A surface crowded with arginines poses a particular chemical problem: a binder has to accommodate all that positive charge while also covering the greasy side chains nearby. The target here, a MarR family winged helix-turn-helix transcriptional regulator from Saccharospirillum, offers such a site, mostly on helices. All structures are computed, and every binding outcome is a prediction from those models rather than a measurement.

Target sequence: MSEPASITPNRHLTSKEHLRLWLRLLRTTRRVESELRERLRLQFNTTLPRFDVMAALSRHPDGLKMNELSQQLKVSNGNVTGIISRLVEDGWVERIAIEGDRRATRVLLTRAGTEQFHQMAQAHEHWVDELFSSLSSQETHHMNELFAHLPTEAGPEPDSPESTTQGDTP

Starting binder, a 79-residue minibinder: MTLEELKKLSAEELLAMLKAHQRQMAREFFGIDGDDDINAEEFEQLLYSDFPDTAEFRAGRQLYEDIKEAYLYAIYGVD

In silico complex, binder last:
């Protein structure tokens, strides 16, 4: 007789399956990241945060301001500053002053940093391919489609659970 | 301890282990001593930062992840 006031008969089972999905995604993500971290350490003597910073900079050959880089990577400015300082020390990144704004600098990959990142990106792509090799092309495509239906921003509203399973909004 | 062994513990025991492990790592690796205010999000930002990178740190991180996983299974009631 444990009938909740606001619920449908099968939503408890679905909610438990969603929790199980969440925990499996969390575990898989952490295992993939752990493997990528270890391979970056062993083969390039670097870290995942440094790789991610270099990846972001590789997409912006003219450089990024520090706050833009922080926003893109979703980390604090202080944390990014430390990573950039180490990358500058290693010769992979340089700072340049912005004309007309004496308090702003851009950071960008050096020529050596660009070449180093190219090698790391090729290895990284290969490692990701190996880590997901148990999935067929069709399974991978299907999972990508399913994840595209999930919200990637803060959920907007408390409306009905789902008359619309499509859920996509422009 | 293995994940199977951790899953035999109660949510209360796992939470106590998690907090104790957080404080031990904060002291040992991040220079944070005796304070009661490092929360899980703040701790995880440090845990996955660029530094430190020693065998001891990696082992501590793995143990944190195992304890946290077991704790989440316990509080969400999933197998």
């Amino acid at each position: 007789m444990s009938e909740p006031a606001s619920i449908t008969p099968n939503r408890h089972l679905t909610s438990k399956e969603h929790l199980r999905l969440w925990l499996r995604l969390l575990r898989t993500t952490r295992r993939v990241e752990s493997e990528l971290r270890e391979r970056l350490r062993l083969q390039f003597n670097t870290t995942l945060p440094r790789f991610d910073v270099m990846a972001a900079l590789s997409r912006h050959p003219d450089g990024l301001k520090m706050n833009e880089l922080s926003q893109q990577l979703k980390v604090s400015n202080g944390n990014v500053t430390g990573i950039i300082s180490r990358l500058v020390e290693d010769g992979w990144v340089e700072r340049i002053a912005i004309e007309g704004d004496r308090r702003a600098t851009r950071v960008l990959l050096t020529r050596a940093g660009t070449e180093q990142f190219h090698q790391m990106a090729q290895a990284h792509e290969h490692w990701v391919d190996e880590l997901f090799s148990s999935l067929s092309s069709q399974e991978t495509h299907h999972m990508n489609e399913l994840f595209a239906h999930l919200p990637t921003e803060a959920g907007p509203e408390p409306d009905s659970p789902e008359s619309t399973t499509q859920g996509d909004t422009p | 301890m293995t994940l199977e062994e951790l899953k035999k513990l109660s949510a209360e025991e796992l939470l106590a282990m998690l907090k104790a492990h957080q404080r031990q790592m904060a002291r040992e690796f991040f220079g944070i001593d005796g304070d009661d205010d490092i929360n899980a999000e703040e701790f995880e930002q440090l845990l996955y930062s660029d530094f430190p990178d020693t065998a001891e740190f990696r082992a501590g991180r793995q143990l944190y992840e195992d304890i946290k996983e077991a704790y989440l299974y316990a509080i969400y009631g999933v197998d």

At the start, the binder's fourth helix lies along the target, with Leu72 and Tyr76 against target Leu23, and Glu69 paired with target Arg27. Binder Glu44, on the third helix, pairs with target Arg30, and binder Asp50, in a loop, with target Arg50. Each variant is built on and compared with the working design, the best so far. Swaps always name binder residues.

What does Val78Ile do to the binder's predicted affinity for the target?

Result: Nothing meaningful. Val78, in the binder's tail, only grazes target Lys16, Arg20 and Leu23. The longer isoleucine rests against target Leu19 and Arg20, and salt bridges appear elsewhere, yet these contacts bring no clear advantage. The starting binder remains the working design.

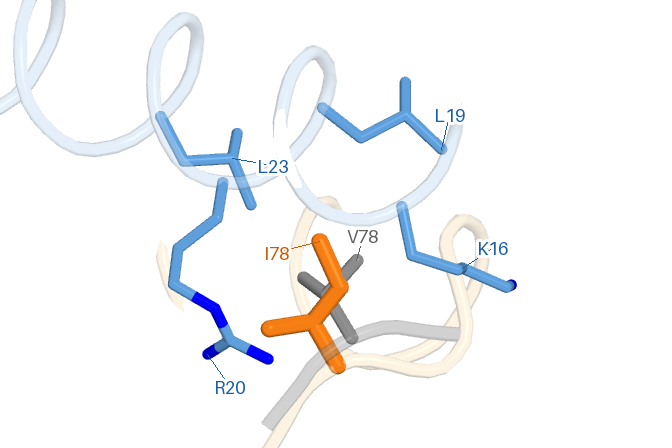
Val78Ile near target Lys16, Leu19, Arg20 and Leu23, with the old side chain gray, the new one orange and target residues blue. Here and below, any dashes link polar atoms that lie close in one sampled model; a bond that most other predictions lack is treated as absent in the text.

Can Lys68His be regarded as beneficial for engagement of the target?

Result: Yes, it is predicted to be beneficial. Lys68, on the fourth helix, holds a positive charge close to target Arg30. Histidine, usually neutral, hydrogen-bonds to that arginine, and binder Glu69 gains a salt bridge to it too. Trading repulsion for attraction probably explains the gain. His68 joins the working design.

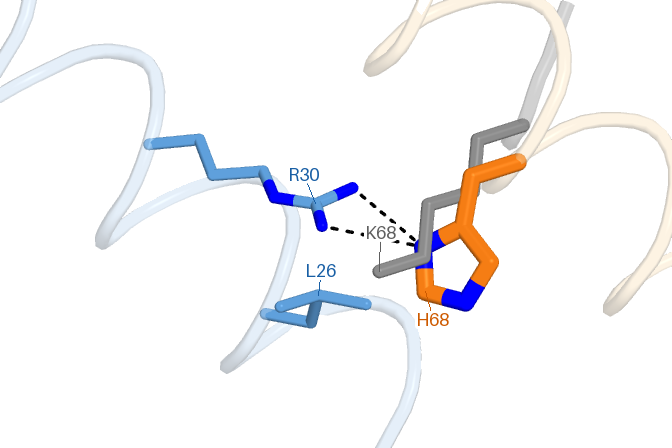
Lys68His beside target Leu26 and Arg30.

Please excuse the basic question, but what does Phe51Thr do to affinity for the target?

Result: Raises it, in the model. The loop residue Phe51 just brushes target Arg86, while threonine makes no lasting contact, and neighboring binder Asp50 stops packing against target Thr47 and Pro49. The contacts do not explain the improvement. Thr51 is carried forward.

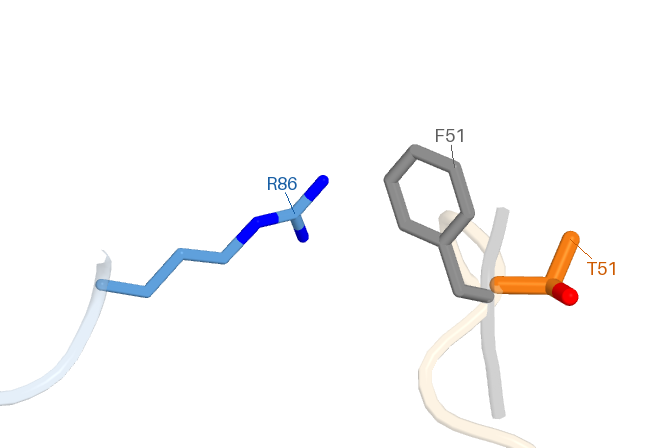
Phe51Thr with target Arg86.

Would Tyr76Val hurt how this binder sticks to the target?

Result: Yes, it's predicted to hurt. Tyr76, on the fourth helix, covers target Leu19 and Leu23 and has a backbone hydrogen bond with target Lys16. Valine keeps only Leu19, and the salt bridge from binder Glu44 to target Arg30 also disappears. The small side chain seems unable to span this hydrophobic patch, so tyrosine stays.

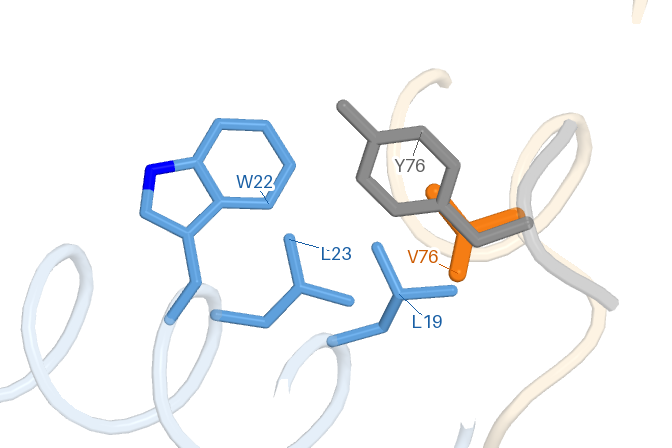
Tyr76Val beside target Leu19, Trp22 and Leu23.

What does Glu65Lys do to the binder's affinity for the target?

Result: Lowers it, by prediction. Both side chains lie against target Arg30 from the fourth helix, but lysine puts positive charge where there was negative, which is the likely cost. Binder Tyr48 also leaves target Arg37 for Pro49, Asp52 and Val75. The working design keeps Glu65.

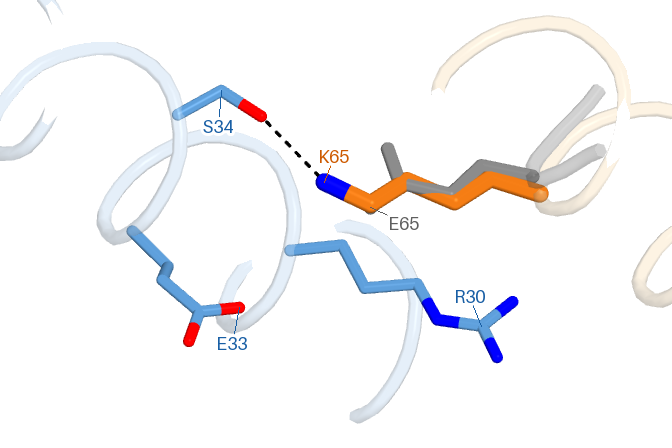
Glu65Lys near target Arg30, Glu33 and Ser34.

Can Leu72Ile be regarded as beneficial for engagement of the target?

Result: No, it is predicted to be strongly detrimental. Leu72, on the fourth helix, sits against target Leu23. Isoleucine touches Trp22 as well, but the binder shifts position, and its Tyr76 loses hold of target Lys16 and Leu23. The two isomers are similarly greasy, so shape is the probable cause: isoleucine branches closer to the backbone. The swap is dropped.

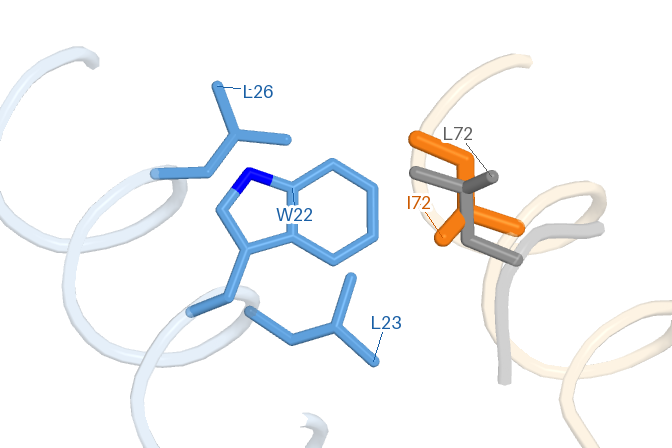
Leu72Ile with target Trp22, Leu23 and Leu26.

What does the pair Glu65Gln/Tyr73Met do to affinity for the target?

Result: Reduces it, as modeled. Gln65 still lies against target Arg30 but lacks the negative charge. Met73, also on the fourth helix, keeps the tyrosine's contact with target Leu23 and adds Arg27. Meanwhile binder Asp50 trades its salt bridge with target Arg50 for one with Arg37 and loses its hydrogen bond to Thr47. Losing charge at position 65 would fit the lysine result, but neither swap can be blamed separately, and neither is kept.

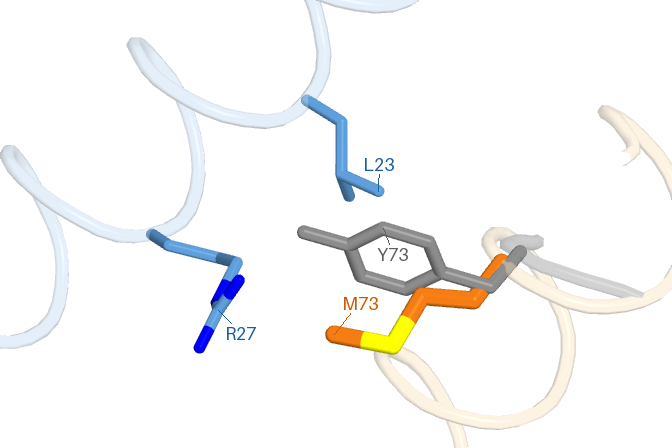
Tyr73Met beside target Leu23 and Arg27.

Would Leu72Phe hurt how this binder sticks to the target?

Result: Yes, it's predicted to hurt badly. The ring keeps leucine's contact with target Leu23 and reaches Leu26, while binder Glu69 loses its salt bridge to target Arg30. Like isoleucine, phenylalanine touches more of the target and fares much worse, suggesting that this spot needs a precise fit. Leu72 remains.

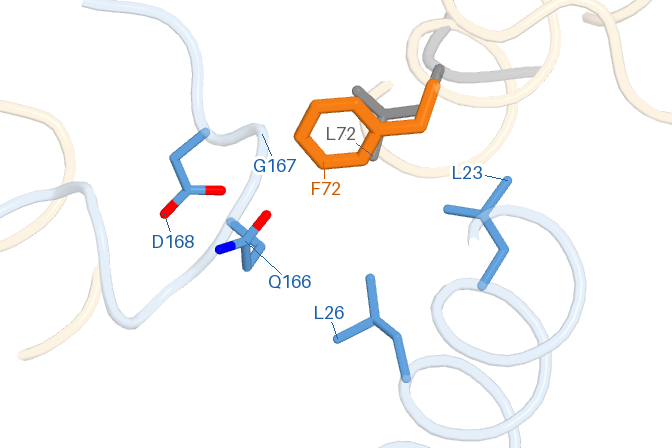
Leu72Phe with target Leu23, Leu26, Gln166, Gly167 and Asp168.

What does Ser49Gln do to the binder's affinity for the target?

Result: Nothing meaningful; predicted affinity holds steady. Serine and glutamine alike only skim target Pro49 and Asn79 from this loop position, so the extra length apparently finds nothing to grip. A new salt bridge between binder Arg58 and target Glu38 brings no evident gain. The working design is unchanged.

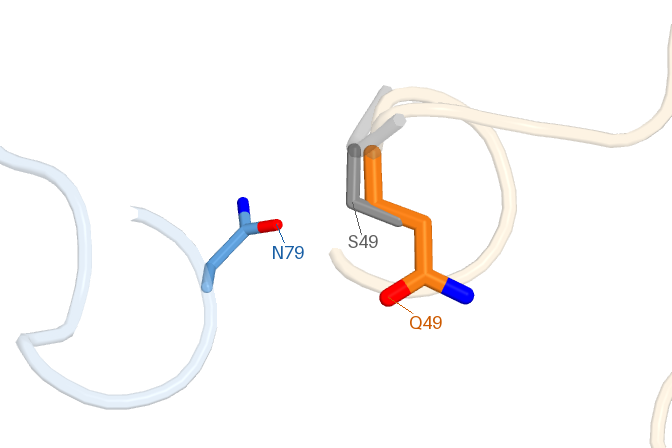
Ser49Gln near target Asn79.

Can Ala40Ser/Ser49Gly be regarded as beneficial for engagement of the target?

Result: Yes, the model finds the pair beneficial. Position 40, on the third helix, has no stable target contact with either side chain. Gly49 still skims target Pro49 but no longer Asn79. Glycine might let the loop settle more comfortably, though the contacts show no cause and the credit cannot be divided. Both swaps enter the working design.

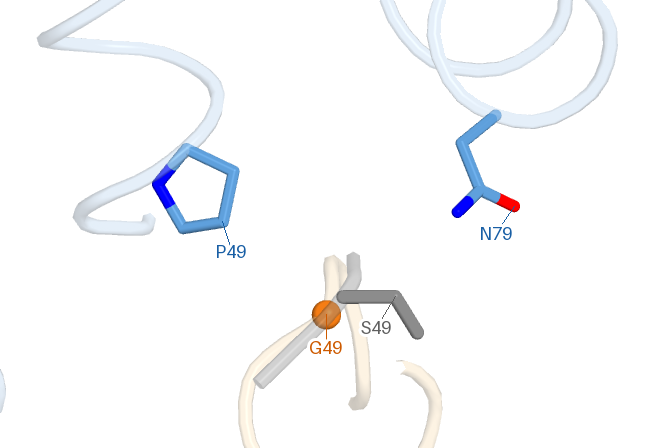
Ser49Gly near target Pro49 and Asn79.

Please excuse the basic question, but what does Arg61Phe do to affinity for the target?

Result: Reduces it, according to the prediction. Arg61, on the fourth helix, sits near the like charge of target Arg37, and phenylalanine replaces that repulsion with packing. However, binder Tyr48 loses its own contact with Arg37, and binder Asp66 its salt bridge to target Arg27. Such losses may outweigh the local relief and a new bridge from binder Glu65 to target Arg30. Arg61 stays.

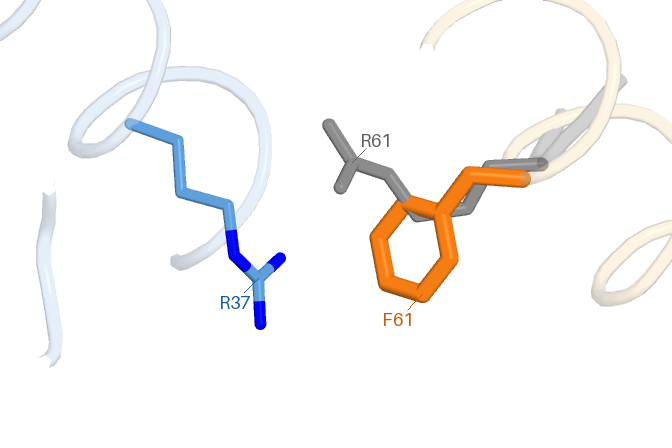
Arg61Phe beside target Arg37.

Would Leu3Lys/Tyr73Trp hurt how this binder sticks to the target?

Result: Yes, it's expected to hurt. Leu3, on the first helix, rests against target Arg27, and lysine gives up that contact. Trp73 retains target Leu23 and adds Arg27, but salt bridges from binder Asp66 to Arg27 and binder Glu69 to Arg30 vanish. Either the added positive charge or the bulkier ring could be responsible. Both are discarded.

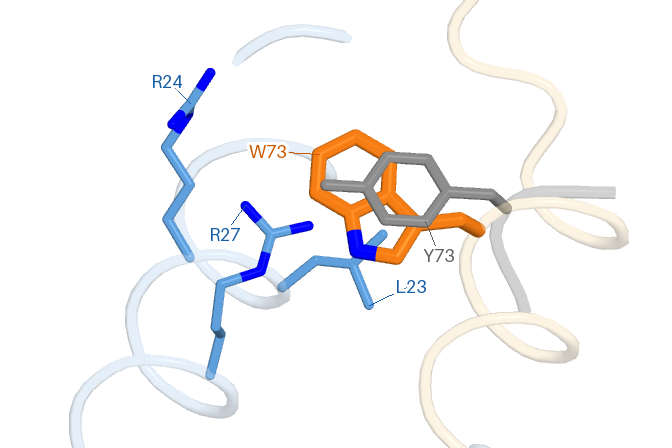
Tyr73Trp with target Leu23, Arg24 and Arg27.

What does Asp50Asn do to the binder's affinity for the target?

Result: Lowers it sharply, in the prediction. From its loop, Asp50 hydrogen-bonds to target Thr47, forms a salt bridge with Arg50 and packs against Arg50 and Ile83. Asparagine retains only Ile83. Since it is nearly the same size but neutral, the negative charge appears to be what anchors this loop. Asp50 is retained.

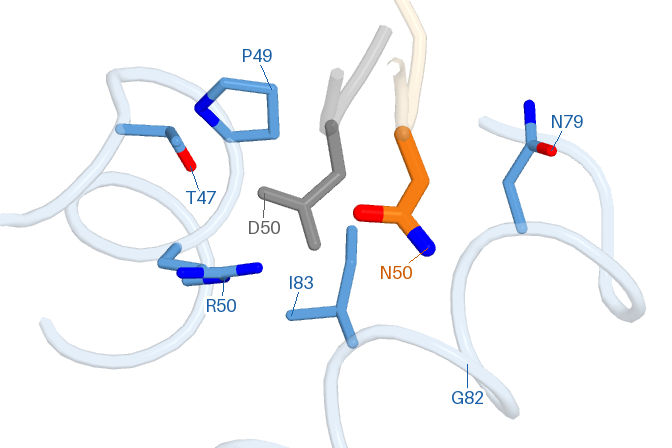
Asp50Asn among target Thr47, Pro49, Arg50, Asn79, Gly82 and Ile83.

Can Val78Ile, made on the current working design, be regarded as beneficial for engagement of the target?

Result: Yes, it is predicted to be beneficial. Valine now rests against target Lys16, and isoleucine keeps that contact while adding Leu19 and Arg20. Binder Arg58 also settles against target Glu38. The same swap made no difference earlier, so its value seems to depend on the rest of the binder, perhaps on how the tail is seated. Ile78 is adopted.

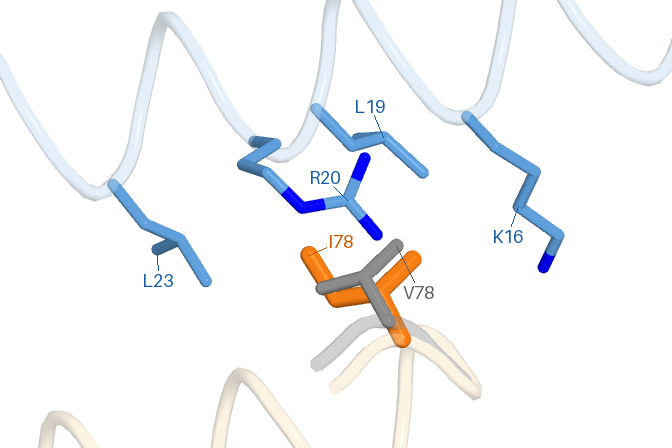
Val78Ile beside target Lys16, Leu19, Arg20 and Leu23.

What does Asn39Asp/Phe57Ile do to affinity for the target?

Result: Leaves predicted affinity about where it was. Neither position 39, in a loop, nor position 57, on the fourth helix, makes lasting contact with the target before or after, which probably explains the lack of effect. The pair is not carried forward.

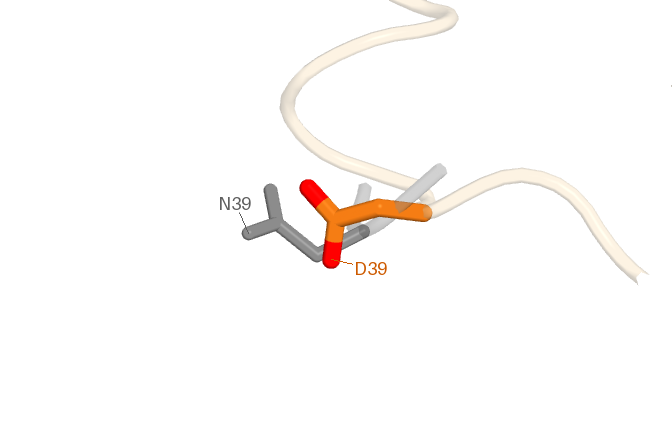
Asn39Asp, with no target residue close enough to be drawn.

The best design overall carries Ala40Ser/Ser49Gly/Phe51Thr/Lys68His/Val78Ile. It is predicted to bind far better than the starting binder, and its interface is modeled with confidence.

Final binder: MTLEELKKLSAEELLAMLKAHQRQMAREFFGIDGDDDINSEEFEQLLYGDTPDTAEFRAGRQLYEDIHEAYLYAIYGID

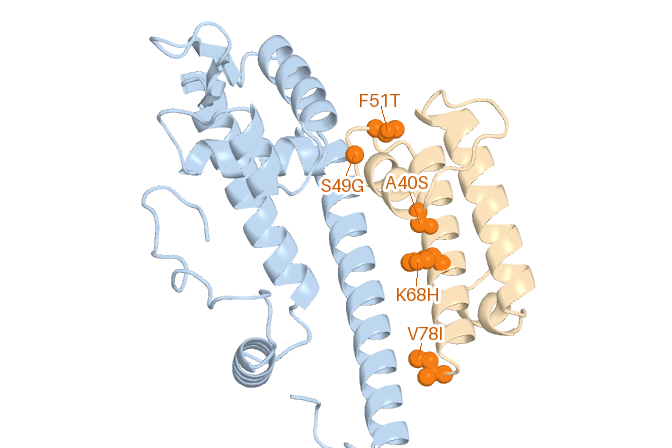
The whole final complex, with the target pale blue, the binder pale orange and the side chains that differ from the start as orange spheres.

For the target's hydrophobic patch around Leu19, Trp22 and Leu23, the predictions favor well-fitted side chains: leucine at binder position 72, the large tyrosine at 76 and, in the improved binder, isoleucine at 78. Binder Tyr73 and Leu3 add packing on target Leu23 and Arg27 respectively, though neither is tested alone.

For the target's arginines, they favor acids and hydrogen-bond acceptors. Binder Asp50 holds target Thr47 and Arg50, and in the final model Arg86 too, with the small Gly49 and Thr51 flanking it. Binder Glu44, Glu65, His68 and Glu69 surround target Arg30, while binder Asp66 and Glu69 pair with target Arg27.

The predictions argue against neutralizing binder Asp50, reshaping Leu72, shrinking Tyr76 or placing lysine at 65 or 68, next to target Arg30. They also caution against judging a swap by its own contacts: phenylalanine at binder position 61 removes a repulsion and adds packing, yet is predicted to bind less well than the arginine it replaces.